Interviewer: The target is a DUF2007 domain-containing protein from a Deltaproteobacteria bacterium, possibly just one domain: MAVIRLPEIEEIFTVLERLGVSREAVVIPLTKHDPGTARVLADERVEIVAPESATVAAWLPTLETLLRELLAGRAED

The starting antibody Fv is: VH: QVQLQESGPGLVKPSETLSLTCTVSGGSISSSNYYWGWIRQPPGKGLEWIGSIDYSGSAYYNPSLKSRVTISVDTSKNQFSLKMNSMTAADTAVYYCARLRRRRSRETGPQSYLYIDYWGQGTLVTVSS VL: QSALTQPPSVSGAPGQRVAISCTGSSANEFEYAKGHWYQQLPRTAPKLLIYGNSKRPSGVPDRFSGSQSGTSASLVITGLQPEDEADYFCQSKVPFSRRQVFGTGTKVTVL

Predicted complex (target, then binder):
């Protein structure tokens, strides 16, 4: 069972800072799961699940793309 | 027309708990499209969001106040309430209740935005011995 | 950051145009979030003026308009009238939360 470590969480935080996303807005489960995901929860926080098959560092560009898509949203109601 | 009216004491002693109720008329507190909020404004100063609640009782708070604030809703009375513990002189302000209208993004980006479409008239709460 | 930055005051003569900026602490604040504006006449509760950057609720005159560009939101009042003398506040939501943030407020003075 792969578990995210503190240095990897800090790598994710650098992406959040670049995007202007508060650390309080994010939930990072300890258990990694492929392929890695970001999704908005019912309470509007974003859940970030790191992948098992890639390092967090190698995954950060993918994570940034996922977060930018969530930030951008789509057509208004 | 929806109307919101604050009620509660205008004077609170230091260290005591503020309790305010907002009564909603001309509309119902039931809908996923609305949140119900409290905002305060110290005399001559700006607006500060205290917190909001939906009709199911899920509440969200300003982090700077979270430790001493509770917001509750009673849909059967069409009311929502604010309790704020440990009041100090810095908490002297006009307290407004408000209806927040929710707008949603698409499914893949479900982030929403919130704006206040109705405000109560406000009630001054003074914290003094 | 807990507040959006607005100029403390702006002024104009009747008939003139004034603009009020609203800027977040992050360069991305209004790229992803919507700005909303409230008018507060003296000794009254605020009322909604503009929502969703640029939408006007029924009953708000079309001399009030809103826009967003990059890092900021803007409220413009054209054809300034004496009754427009008030405080104006912007407001937005913190990304990925239901936390609300107000601007510092701008007093509009009609000369």
């Amino acid at each position: 069972m792969a578990v995210i470590r503190l240095p990897e969480i800090e790598e994710i935080f650098t992406v959040l800072e670049r995007l202007g996303v508060s650390r309080e807005a994010v939930v990072i489960p300890l258990t990694k799961h492929d392929p890695g995901t970001a999704r908005v929860l019912a309470d509007e926080r974003v859940e970030i699940v790191a992948p098992e098959s890639a390092t967090v560092a190698a995954w950060l560009p993918t994570l940034e793309t996922l977060l930018r898509e969530l930030l951008a949203g789509r057509a208004e109601d | 027309q929806v109307q919101l009216q604050e009620s509660g004491p205008g004077l609170v002693k230091p260290s005591e708990t503020l309790s305010l109720t907002c009564t909603v008329s001309g509309g119902s507190i039931s809908s996923s499209n609305y949140y119900w909020g409290w905002i305060r404004q110290p005399p001559g100063k700006g607006l500060e969001w205290i917190g909001s609640i939906d009709y199911s009782g899920s509440a969200y708070y300003n982090p700077s106040l979270k430790s001493r604030v509770t917001i509750s809703v009673d849909t059967s009375k069409n009311q929502f309430s604010l309790k704020m513990n440990s009041m100090t002189a810095a908490d002297t302000a006009v307290y407004y209740c408000a209806r927040l209208r929710r707008r949603r993004s698409r499914e893949t980006g479900p982030q929403s935005y919130l704006y206040i479409d109705y405000w109560g008239q406000g009630t001054l709460v003074t914290v003094s011995s | 950051q807990s507040a959006l930055t607005q100029p403390p005051s702006v002024s104009g003569a009747p008939g003139q145009r004034v603009a009020i900026s609203c800027t977040g602490s992050s360069a991305n604040e209004f790229e992803y979030a919507k700005g909303h504006w409230y008018q507060q006449l003296p000794r009254t509760a605020p009322k909604l003026l503009i929502y969703g950057n640029s939408k006007r609720p029924s009953g708000v005159p079309d001399r009030f308009s809103g826009s967003q560009s990059g890092t900021s939101a803007s409220l413009v009042i054209t054809g300034l009238q004496p009754e427009d003398e008030a405080d104006y506040f912007c407001q937005s939501k913190v990304p990925f939360s239901r936390r609300q943030v107000f601007g510092t407020g701008t007093k509009v003075t009609v000369l």

Where is the site?

Designer: It spans helices around L19 and L71, strands around V40 and E44, and neighbouring loops. Numbering is sequential along each chain; binder residues carry VH or VL, and unmarked ones are the target's. All structures and outcomes are a model's educated guesses, computed rather than measured.

Interviewer: Take VH R106E with VL Y32L/R98H. VH R106 grazes R74 and A75, VL Y32 hydrogen-bonds to R68 and packs against L71 and A72, and VL R98 rests on E44.

Designer: It ranks worse than the start, with no reliable pose. Leucine cannot make tyrosine's hydrogen bond, which may contribute.

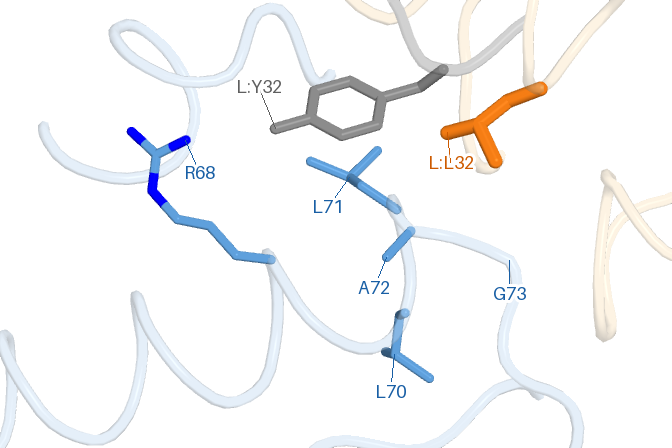
VL Y32L near R68, L71 and A72, with the old side chain gray, the new one orange and target residues blue. Here and below, any dashes link polar atoms that lie close in one sampled model; the text follows the consensus of the predictions, so the two can differ.

Interviewer: And VH R106Y/G109R with VL N28D? The old residues only brush the target, at R74/A75, G73 and R18/L19 respectively.

Designer: The predicted effect is negative, and the placement is uncertain. Such faint contacts don't explain why.

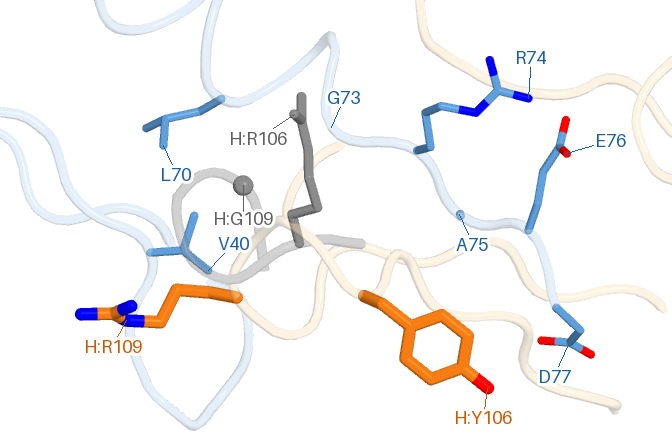
VH R106Y/G109R near G73, R74 and A75.

Interviewer: What about VH R103K with VL R98M, where the arginines pack against D77 and E44 respectively?

Designer: The modelled interaction gets stronger, making this the running best. VL M98 still touches E44, so packing there apparently needs no charge. VH K103 has no lasting contact and VL K34 loses its salt bridge to E76, leaving the gain unexplained.

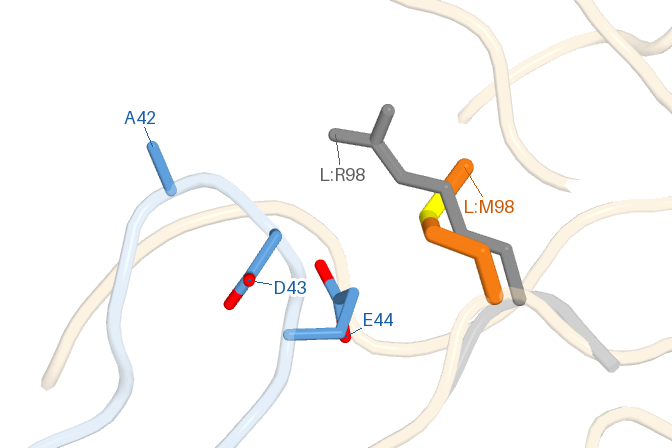
VL R98M beside A42, D43 and E44.

Interviewer: In VH Y113R with VL P95G, the tyrosine skims A75 and the proline lies against L71.

Designer: That ranks worse. The pose shifts: VH R113 reaches E76, but VL G95 loses L71 and VL Y32 loses its bond to R68. Glycine's flexibility may loosen the loop.

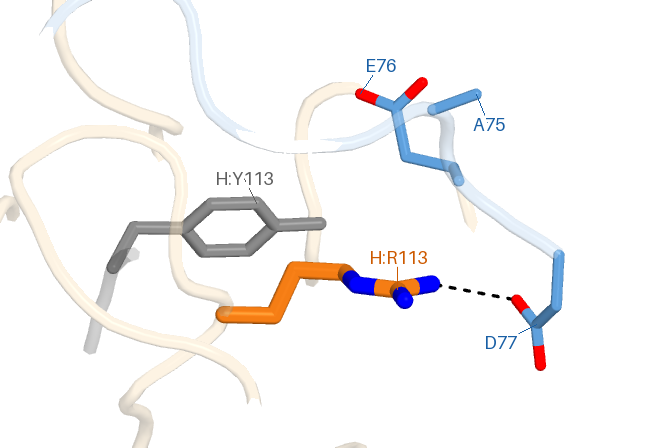
VH Y113R near A75, E76 and D77.

Interviewer: How about VH Q111T with VL A27K? The glutamine hardly reaches E44, and the alanine has no regular contact.

Designer: The predicted effect is positive, and both edits join the running best. VH T111 hydrogen-bonds to E44 through backbone and side chain, and VL K93 now packs there too. VL K27 makes no lasting contact, so the new bonds are the likelier cause.

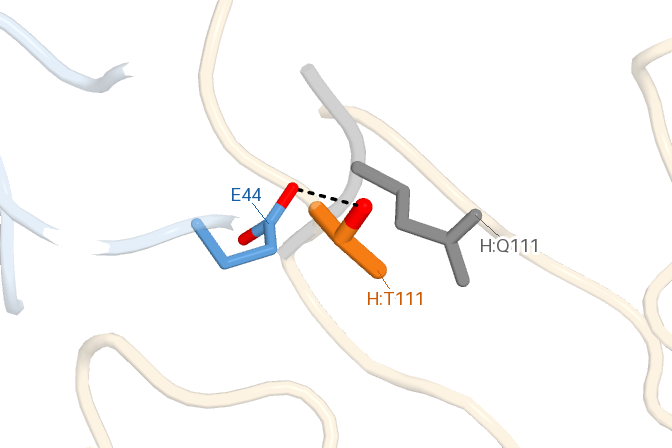
VH Q111T beside E44.

Interviewer: Suppose VH T111Q comes with VL A33G. The threonine holds those E44 bonds, while the alanine has no stable contact.

Designer: The modelled interaction gets much weaker, without a dependable pose. The earlier design tolerates glutamine here, so the glycine may be unsettling its loop.

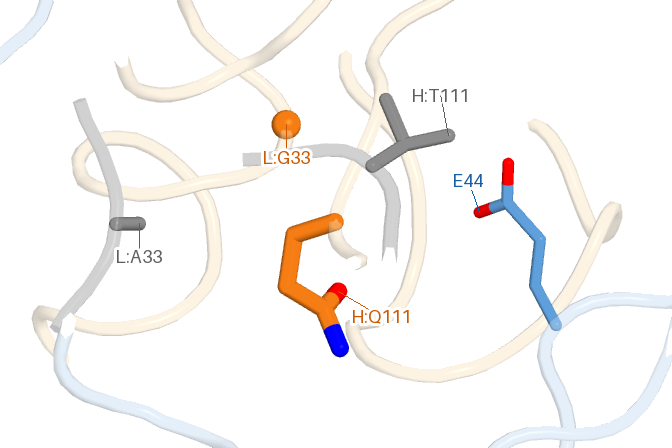
VH T111Q and VL A33G, with target E44.

Interviewer: Consider VH Y113F with VL Y32R. VH Y113 now packs against A75; VL Y32 bonds to R68 and touches L71.

Designer: This ranks far worse. In a shifted pose, VL R32 packs on L71 and bonds to its backbone, VH F113 loses contact, and the salt bridge from VL K55 to D77 disappears. Arginine may be a poor neighbour for the positive R68.

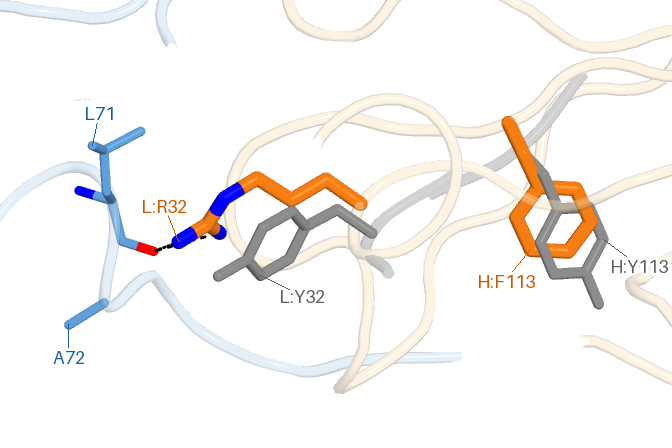
VL Y32R and VH Y113F near L71 and A72, with the old binder overlaid on the new pose.

Interviewer: What of VH S112Y with VL F96L/S97Y? VH S112 brushes G73 and A75, VL S97 brushes E44, and VL F96 sits against V21, V46, L70 and L71.

Designer: The predicted effect is strongly negative, and no convincing pose emerges. Leucine may underfill that hydrophobic patch, or the tyrosines may crowd the interface.

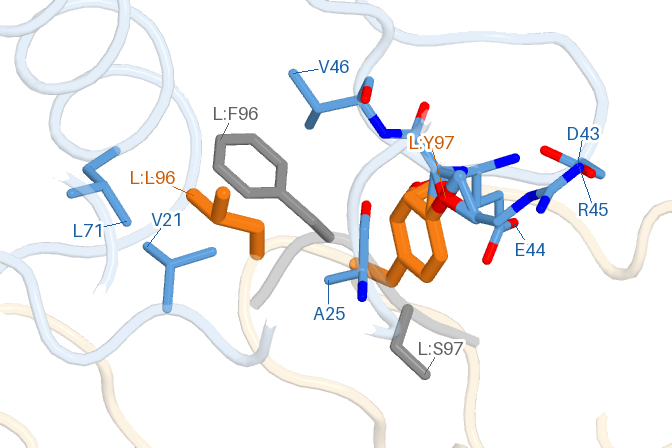
VL F96L/S97Y near V21, E44, V46 and L71.

Interviewer: Now VH Y60F/S112Y with VL Y32N. VH Y60 leans on D43, VH S112 grazes G73 and A75, and VL Y32 holds R68 and L71.

Designer: Far worse in the ranking, with the pose unresolved. Asparagine may be too short to replace the ring, though VH S112Y is again a suspect.

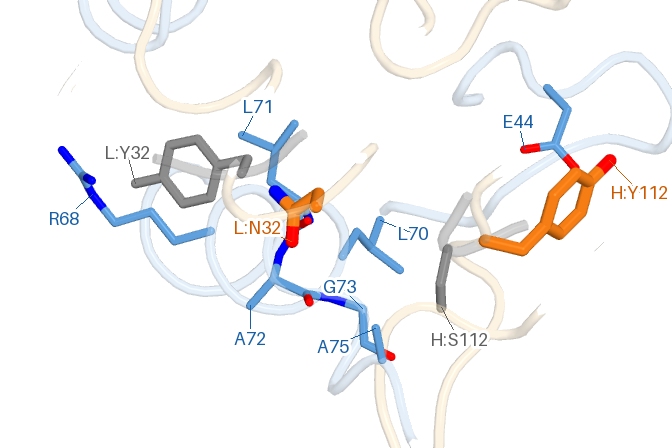
VL Y32N and VH S112Y near R68, L71, G73 and A75, overlaid on the earlier pose.

Interviewer: And VL N28F/Y32L? The asparagine now bonds to the backbones of R18 and L19, while the tyrosine meets R68 and L71.

Designer: The modelled interaction becomes much weaker, and its geometry is uncertain. Neither replacement side chain can hydrogen-bond, so this loop probably loses its polar anchors.

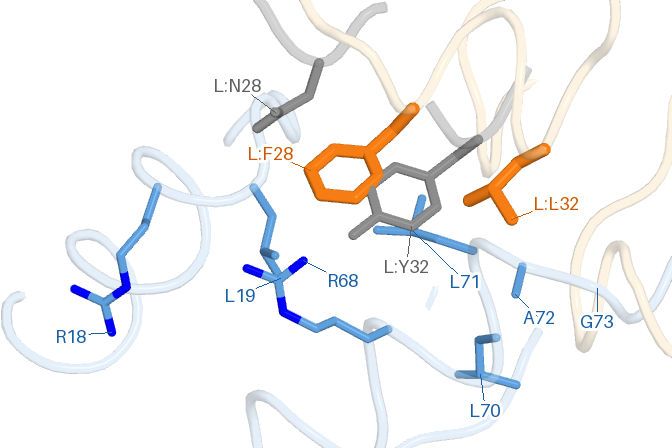
VL N28F/Y32L near R18, L19, R68 and L71, overlaid on the earlier pose.

Interviewer: Take VH Y113F with VL K55L. The tyrosine touches A75, and the lysine forms a salt bridge with D77.

Designer: The predicted effect is negative. Neither new residue keeps a steady contact. Leucine cannot pair with aspartate, but the missing tyrosine hydroxyl could matter too.

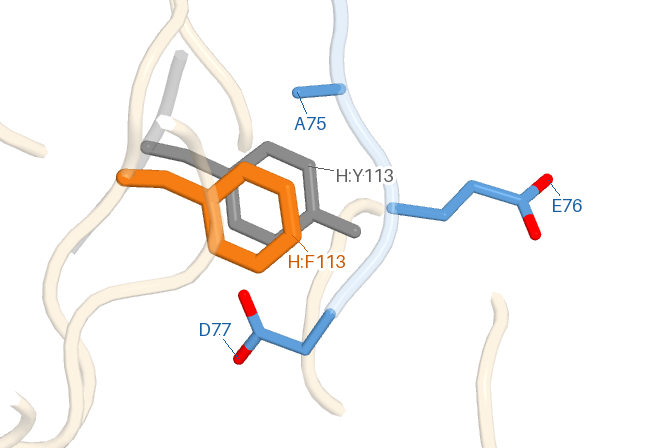
VH Y113F near A75, E76 and D77.

Interviewer: What happens with VL Y32L/F96L? Both rings touch L71; the tyrosine also meets R68, and the phenylalanine V21, V46 and L70.

Designer: It ranks far worse, with no trustworthy pose. Hydrophobicity alone seems insufficient; the rings' size and shape probably count.

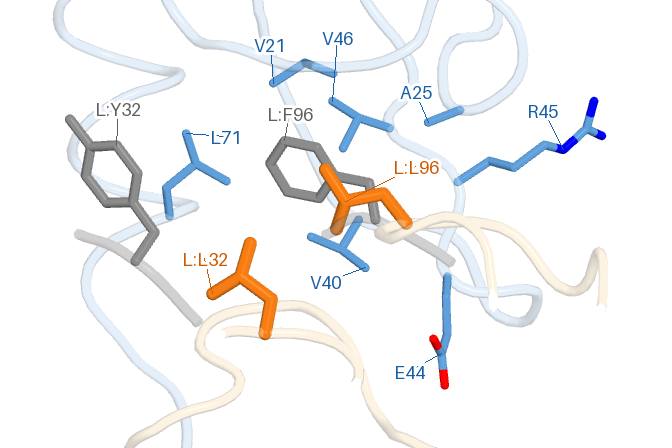
VL Y32L/F96L near V21, V46 and L71.

Interviewer: How does VH T111Q/L114F fare? The threonine bonds to E44, and the leucine has no persistent contact.

Designer: The modelled interaction gets stronger, giving a new running best. The pose shifts: VH Q111 bonds to the backbones of L70 and L71, and VH F114 packs on E44. VH R104 gains a salt bridge to E44, VH S112 a backbone bond to it, and VH R102 a bond to A42's backbone. Since glutamine here also appears in a much lower-ranked variant, its value probably depends on its neighbours.

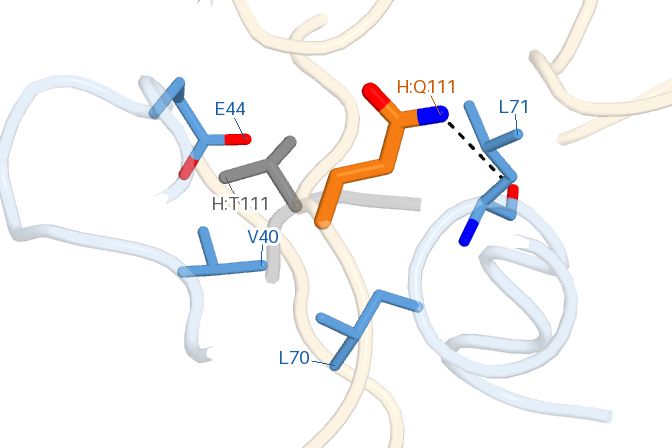
VH T111Q among V40, E44, L70 and L71.

Interviewer: Consider VH R104Y/R106K/G109E. VH R104 has that salt bridge, VH R106 has no regular partner, and VH G109 skims V40 and L70.

Designer: The predicted effect is heavily negative. VH Y104 only brushes E76, VH K106 packs on R74, and VH P110 loses L70. VH E109 grazes R39, V40 and L70, where its charge may suit the two hydrophobic residues poorly.

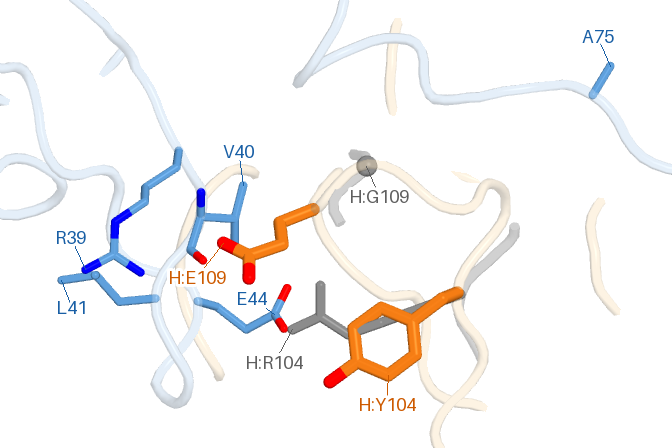
VH R104Y/G109E near R39, V40 and E44.

Interviewer: And VH R104K/S105P with VL P95A? The arginine pairs with E44, the serine has no steady contact, and the proline grazes A25 and L71.

Designer: It ranks better and becomes the running best. VH K104 merely brushes V40, so that salt bridge appears dispensable. VH P105 packs against D77 and may stiffen its loop, while VL A95 keeps the same faint contacts. VL Y32 takes over from VL N28 in bonding to L19's backbone. No single edit can be credited.

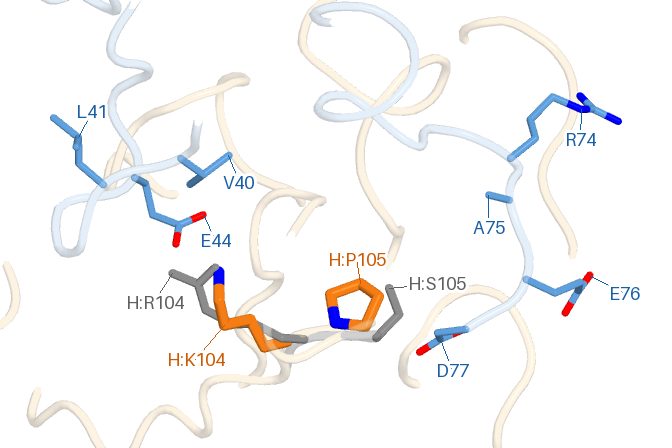
VH R104K/S105P near V40, E44 and D77.

Interviewer: Which design is best overall?

Designer: That one, which ranks far better than the start and has a confidently predicted interface. It carries VH R103K/R104K/S105P/L114F and VL A27K/P95A/R98M: VH: QVQLQESGPGLVKPSETLSLTCTVSGGSISSSNYYWGWIRQPPGKGLEWIGSIDYSGSAYYNPSLKSRVTISVDTSKNQFSLKMNSMTAADTAVYYCARLRRKKPRETGPQSYFYIDYWGQGTLVTVSS VL: QSALTQPPSVSGAPGQRVAISCTGSSKNEFEYAKGHWYQQLPRTAPKLLIYGNSKRPSGVPDRFSGSQSGTSASLVITGLQPEDEADYFCQSKVAFSMRQVFGTGTKVTVL

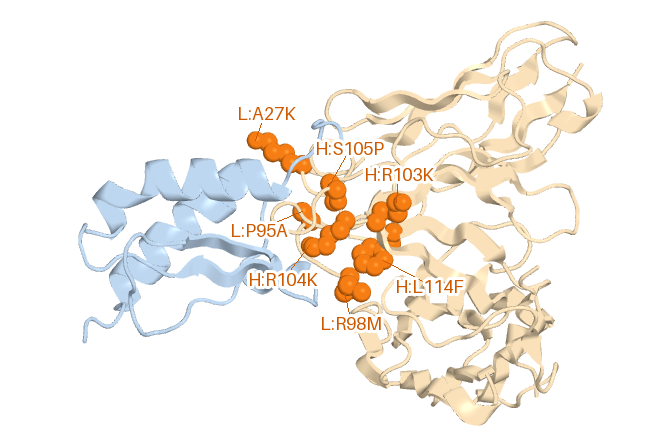
The final complex, with the target pale blue, the binder pale orange and changed side chains as orange spheres.

Interviewer: So what does this target want?

Designer: The predictions favor aromatic rings on its hydrophobic surface: VL F96 against V21, V40, V46, L70 and L71, and VL Y32 against L19 and L71. They favor surrounding E44 with positive charges from VH R102 and VL K93, hydrogen bonds from the small VH S112, and packing from VH F114 and VL M98. Polar VH Q111 and VL N28 engage the target's backbone, while VH Y60 covers D43 and VH P105 meets D77.

They disfavor replacing VL Y32, shrinking VL F96, enlarging VH S112, swapping out VH Y113 or VH G109, and putting glycine at VL 33 or 95. Every edit comes in a combination, so each of these preferences remains an inference.